Interviewer: How does a nanobody grip a helical surface where greasy side chains lie among charged ones? It has to cover the first kind without stranding the second away from water. Our target is a DUF309 domain-containing protein from Planctomycetales: MTGHGWAENRSYLLALDYFNYGFYWESHEEWERLLRGTGGDGLPGKFLKGLVKLSAAGVKVREHSIHGVRRHAASAGEVFADVAAEVGEEHYCGLEFTLLQFAADRAAQLTYKEQIDPGKPVRVFPFVLMPEPQTYA

The starting nanobody is: QVQLQESGGGLVQAGGSLRLSCAASGSSISSYAVGWYRQAPGKLRELVAAILKSGETMYADSVKGRFTISRDNAKNTVYLQMNSLKAEDTAVYYCNAKRVPRGSFLSYWGQGTQVTVSS

The predicted pose of the binder on its target:
Amino acid sequence: MTGHGWAENRSYLLALDYFNYGFYWESHEEWERLLRGTGGDGLPGKFLKGLVKLSAAGVKVREHSIHGVRRHAASAGEVFADVAAEVGEEHYCGLEFTLLQFAADRAAQLTYKEQIDPGKPVRVFPFVLMPEPQTYA
Amino acid sequence: QVQLQESGGGLVQAGGSLRLSCAASGSSISSYAVGWYRQAPGKLRELVAAILKSGETMYADSVKGRFTISRDNAKNTVYLQMNSLKAEDTAVYYCNAKRVPRGSFLSYWGQGTQVTVSS
């Protein structure tokens, strides 16, 4: 996956759909697979690492791990800040960095006390990740 | 760089309303995504509401339906309208502005304004 080729990357888009519908483990696995395919140290790999950490926070909510949720979400926020500084643009792979930062902050504060049915997807984050192609001005 | 000054805090009875202002100077607020955070003594600072550069908004579950974030670019100010206030809304409220200029990620904080909700 590349910063230009993200819109045609089926795995990237599928993982976003999984995330937005509460399939956090599935989202994590798709982004992790994609991350490994990049070699891990370029801009696409660093960005995917942030998304992997954010989906891991969702998994930790389902495991009732309050400390795990906070740790993974905070780490995602740190990664997104580092990537944003390197990119120097408002968006990368269709997602806005300030949205990702506020989303990570919101995710880090999440507590979920209800019994989660392991066979039922539960959307725990009050935000969605909707990628938008950038328009030249 | 931007400087942020919060105002509009104070003492209010439960069920009441307050409007917080985050006045920006040194830069146009239209270049930033802006968030309101709050922190009660001994607790972690938490995101309450955010407004993106696009105008899209985000709210914590605990305030959804009661609080409204808005931006007035002509006045260089972001607002937090707080209705149906509860004792648990008592905190120092901080304004935060974020942007991604070339080669950097910038995040600026105001000094905070106290909101106290008496029951």
């Amino acid at each position: 996956m590349t910063g230009h080729g993200w819109a045609e990357n089926r795995s990237y888009l599928l993982a976003l759909d999984y995330f937005n519908y509460g399939f956090y483990w599935e989202s994590h696995e798709e982004w992790e697979r994609l991350l490994r395919g990049t070699g891990g140290d370029g801009l696409p790999g660093k960005f995917l690492k942030g998304l992997v950490k954010l989906s891991a926070a969702g998994v930790k909510v389902r495991e009732h791990s309050i400390h795990g949720v906070r740790r993974h979400a905070a780490s995602a926020g740190e990664v997104f800040a580092d990537v944003a500084a390197e990119v120097g643009e408002e968006h990368y792979c269709g997602l806005e960095f300030t949205l990702l930062q506020f989303a990570a902050d919101r995710a880090a504060q999440l507590t979920y006390k209800e019994q989660i049915d392991p066979g039922k997807p539960v959307r725990v984050f009050p935000f969605v990740l909707m990628p938008e192609p950038q328009t030249y001005a | 760089q931007v400087q942020l000054q919060e105002s509009g805090g104070g003492l209010v009875q439960a069920g009441g309303s307050l409007r917080l202002s985050c006045a920006a100077s040194g830069s146009s607020i239209s270049s930033y995504a802006v968030g309101w955070y709050r922190q009660a003594p001994g607790k972690l600072r938490e995101l309450v509401a955010a407004i993106l550069k696009s105008g899209e908004t985000m709210y914590a579950d605990s305030v959804k339906g009661r609080f409204t974030i808005s931006r007035d670019n002509a006045k260089n100010t972001v607002y937090l309208q707080m209705n149906s206030l509860k004792a648990e809304d008592t905190a120092v409220y901080y304004c935060n502005a974020k942007r991604v200029p070339r080669g950097s990620f910038l995040s600026y904080w105001g000094q905070g304004t106290q909101v106290t909700v008496s029951s």

Designer: Every structure and binding effect here is a computer prediction, not a measurement. Numbering runs sequentially along each chain, with no antibody scheme. Substitutions are always in the binder, and each mutant is compared with the best design so far, the reference.

Interviewer: A33→Y + F105→M binds about as well as the start. True or false?

Designer: False; predicted binding is far worse. Originally, A33 in CDR1 sits against target T98 and F102, and F105 in CDR3 against target A81, A84 and Q101. Tyrosine may be too bulky, but the mutant cannot be placed reliably, so the cause is uncertain.

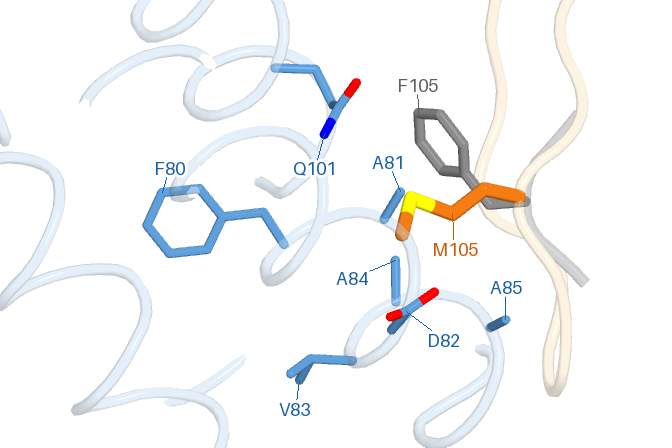
F105→M overlaid on the earlier pose near target A81, A84 and Q101, with the old side chain gray, the new orange and target residues blue. In every panel, a dashed line is a polar contact in that particular model; only those that persist from model to model count as bonds in the text.

Interviewer: Does L52→F + R99→N leave binding intact?

Designer: No, modelled binding suffers. In CDR2, phenylalanine keeps leucine's contacts with target L99 and F102 and adds T98, which binder position 99 only grazes either way. These contacts don't explain the loss.

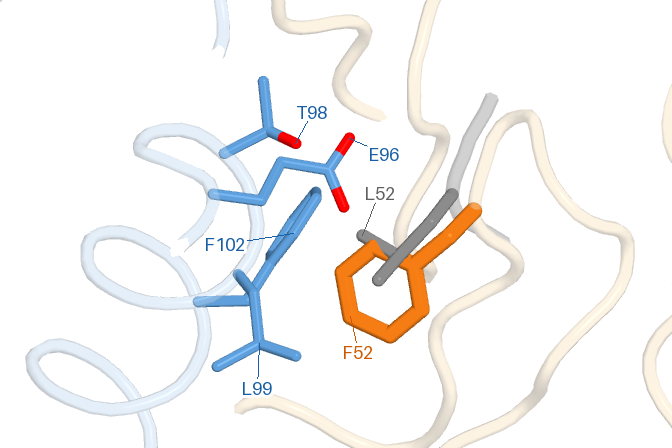
L52→F beside target E96, T98, L99 and F102.

Interviewer: How would you classify V34→M + M58→T?

Designer: As affinity-reducing, by prediction. M58 in CDR2 lies against target F102, A103 and F127, whereas threonine just brushes F127. Binder position 34 stays marginal, so lost nonpolar contact is a plausible cause, though framework contacts also shift.

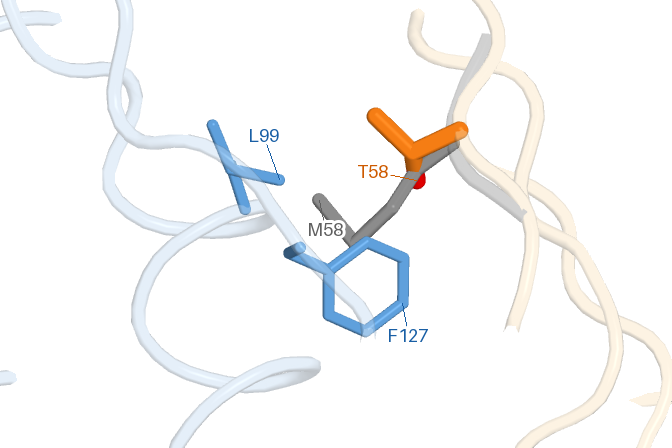
M58→T near target L99 and F127, with the old binder overlaid on the new pose.

Interviewer: Can I order A33→G + E56→Y without worrying about losing binding?

Designer: Yes, predicted binding improves greatly, and this becomes the reference. E56 in CDR2 has no stable partner, but tyrosine rests on target L99 and hydrogen-bonds to the V128 backbone. Glycine gives up most of alanine's contact, perhaps letting the binder settle differently, and framework E46 and L47 now engage target R106. Either substitution could be responsible.

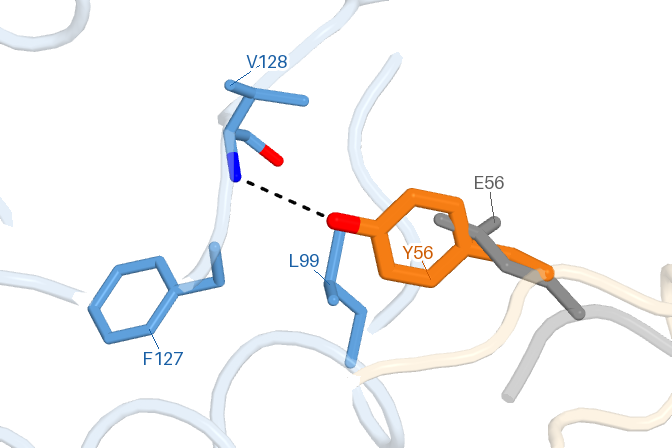
E56→Y with target L99, F127 and V128.

Interviewer: Does M58→E + R102→Q improve or worsen binding?

Designer: It worsens predicted binding sharply. Glutamate loses methionine's hold on target F102, A103 and F127, and a charge probably suits that oily patch poorly. Bonds to target R106 and V128 also disappear. Binder position 102 only skims target G88, before and after.

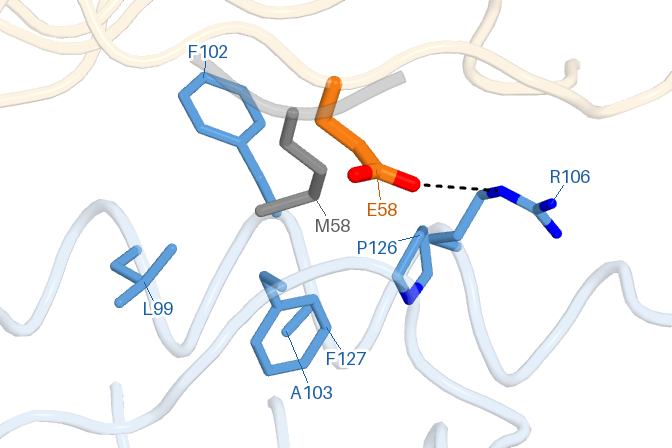
M58→E among target F102, A103, P126 and F127.

Interviewer: Is M58→V + G103→Q favourable or unfavourable?

Designer: Strongly unfavourable in the model. Valine is nonpolar but scarcely reaches target P126, suggesting that methionine's length matters too. In CDR3, glutamine loses glycine's faint contact with target A85 and G88, and may share the blame.

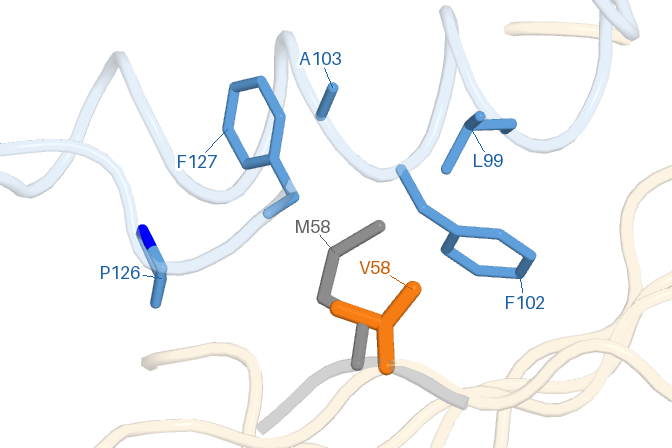
M58→V with target F102, A103, P126 and F127.

Interviewer: K53→S + Y56→R binds about as well as the reference. True or false?

Designer: False; it is predicted to bind worse. Serine loses lysine's salt bridge to target E90. Arginine preserves the hydrogen bond to target V128 but not the packing on L99, so that bond alone may not replace what tyrosine offers.

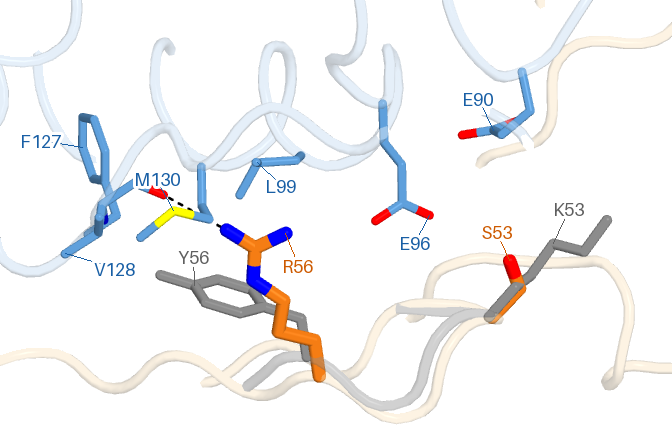
K53→S + Y56→R near target E90, E96, L99 and V128.

Interviewer: Does binding survive L52→S + Y56→M intact?

Designer: No, computed binding falls steeply. Serine hydrogen-bonds to target E96 but gives up leucine's contacts with T98 and F102. Methionine still covers target L99 but cannot donate tyrosine's hydrogen bond to V128. The salt bridge to target E90 goes as well.

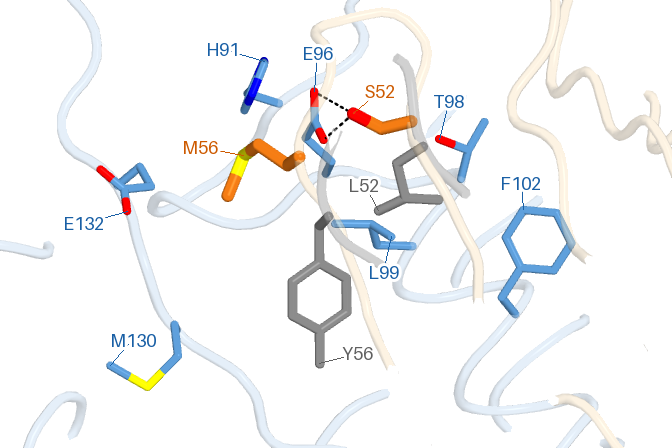
L52→S + Y56→M beside target E96, T98, L99 and F102.

Interviewer: Is L52→S + R99→W affinity-enhancing, affinity-reducing or neutral?

Designer: Affinity-reducing, as modelled. Serine again trades leucine's broad packing for a hydrogen bond to target E96, while tryptophan, like arginine, hardly meets target T98. The milder loss here might reflect keeping binder Y56.

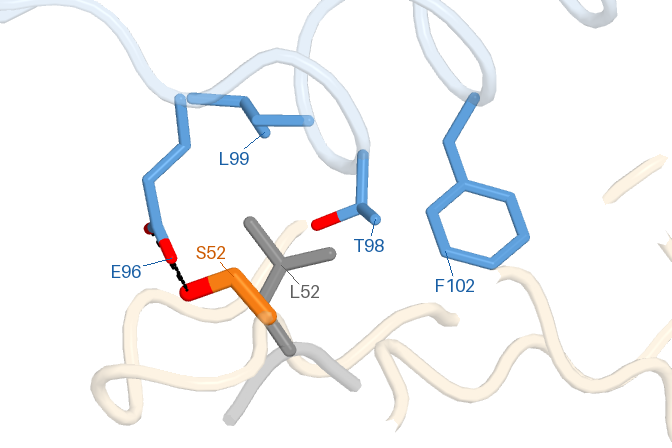
L52→S with target E96, T98, L99 and F102.

Interviewer: Could I order P101→I + S104→A without risking binding?

Designer: Yes, binding is expected to improve, and this is the new reference. Both CDR3 positions touch the target only lightly, but their neighbours gain. Binder G103 forms a backbone hydrogen bond with target A85, V100 reaches target E90, and F105 reaches target F97, although K53 loses its salt bridge. Removing a rigid proline may let the loop seat better, but alanine could contribute too.

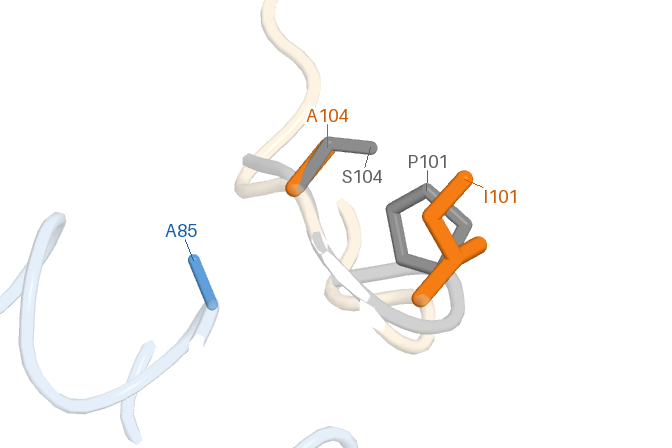
P101→I + S104→A near target A85.

Interviewer: Can you tell me whether G103→S + A104→W helps or hurts?

Designer: It hurts predicted binding. The backbone bond to target A85 survives, and tryptophan adds no real contact. Meanwhile binder F105 slips off target F97 and T98, and M58 off target A103, suggesting that added bulk disturbs the fit.

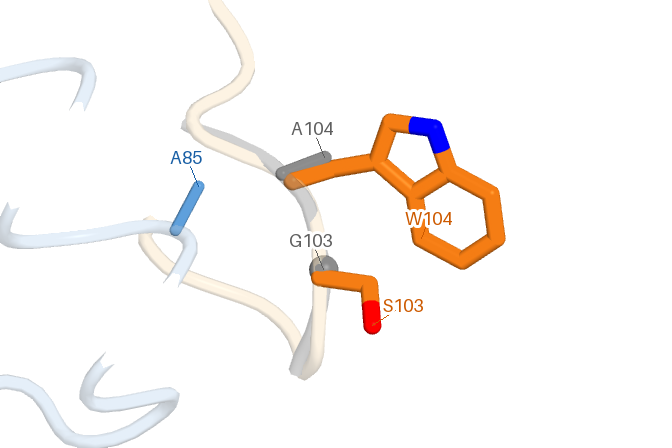
G103→S + A104→W near target A85.

Interviewer: State whether G35→F + V100→R is favourable or unfavourable.

Designer: Highly unfavourable by prediction, with no dependable bound arrangement. In the reference, G35 of CDR1 lies near target F102, and V100 nestles against target A84, G88, E89, E90 and F97. Either large replacement might fail to fit, even with acidic residues near the arginine.

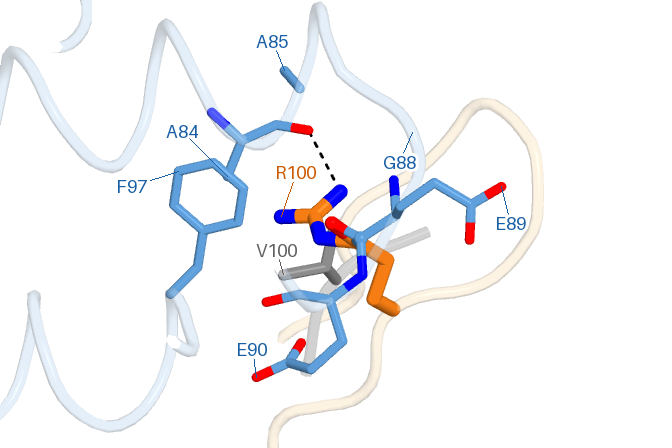
V100→R with target A84, G88, E89, E90 and F97.

Interviewer: R99→K + F105→S and the reference bind about equally. True or false?

Designer: True, as computed, so the reference stays. Serine loses much of the ring's packing but keeps target A81 and hydrogen-bonds to Q101. That bond, and a new one from binder V100's backbone to target E90, may compensate. The lysine stays peripheral.

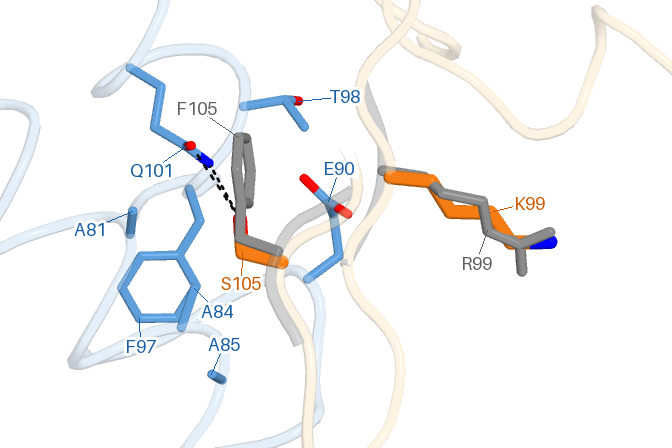
R99→K + F105→S near target A81, E90, F97 and Q101.

Interviewer: Does L52→N + R102→E leave binding intact?

Designer: Yes, predicted binding is essentially untouched, and the reference stands. Asparagine hydrogen-bonds to target E96 while packing against both E96 and L99, perhaps filling the space better than serine. Binder Y56 loses its bond to target V128, and binder position 102 remains at the fringe.

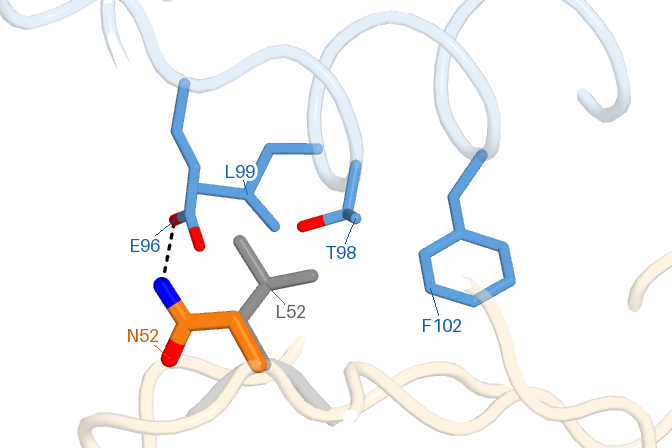
L52→N beside target E96, T98, L99 and F102.

Interviewer: How do you classify K98→Y + V100→H?

Designer: As severely affinity-reducing in the prediction. K98 in CDR3 lies along target Q101 and F102 and forms a salt bridge with D105. Tyrosine lacks that charge, and histidine may crowd valine's niche, but no trustworthy complex emerges to confirm either idea.

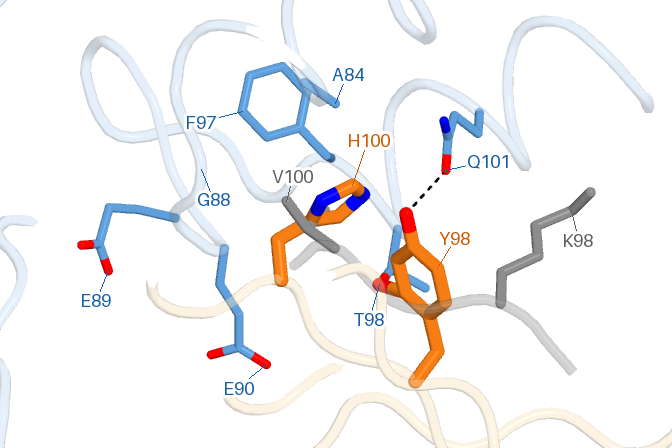
K98→Y + V100→H with target A84, E90, F97 and Q101.

Interviewer: Can I order A50→R + K98→N and expect binding to hold?

Designer: No, predicted binding drops drastically. A50 in CDR2 sits directly against target F102, where arginine probably lacks room, and asparagine cannot make the salt bridge to target D105. This is inference, since the mutant's placement is uncertain.

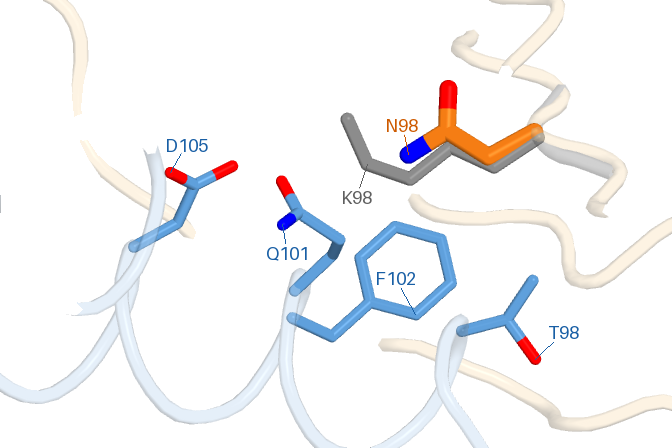
K98→N overlaid on the earlier pose near target T98, Q101, F102 and D105.

Interviewer: Which design comes out best overall?

Designer: The one carrying A33→G + E56→Y + P101→I + S104→A. Its interface is modelled with confidence, and its predicted binding is far better than the start's: QVQLQESGGGLVQAGGSLRLSCAASGSSISSYGVGWYRQAPGKLRELVAAILKSGYTMYADSVKGRFTISRDNAKNTVYLQMNSLKAEDTAVYYCNAKRVIRGAFLSYWGQGTQVTVSS

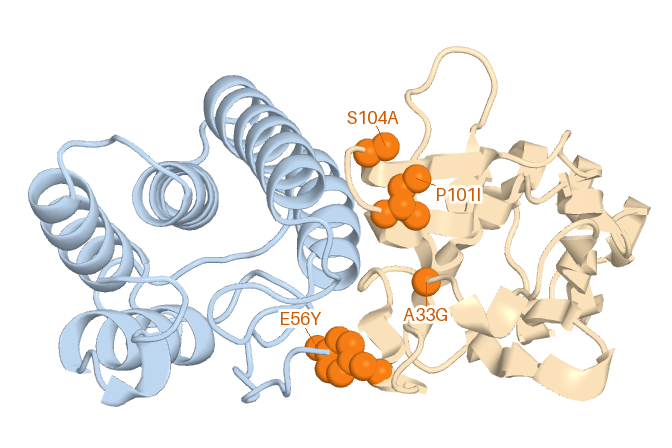
The final complex, with the target pale blue, the binder pale orange and side chains that differ from the start as orange spheres.

Interviewer: What does this target want from a binder?

Designer: The predictions favour close packing around target F102 and L99: a small residue at binder position 50, a long nonpolar M58, and Y56 offering both a ring and a hydrogen bond. Leucine suits binder position 52, with asparagine apparently tolerated. Around that patch, binder Y37 and K98 pair with target D105, and binder E46 and L47 with target R106.

In CDR3, they favour a compact V100 and a G103 whose backbone meets target A85, while binder position 105 can either pack or hydrogen-bond. They argue against bulk at binder positions 33, 35, 50 and 100, shortening or charging M58, serine at 52, and losing K98's charge. Because the substitutions come in pairs, each single-position preference remains an inference.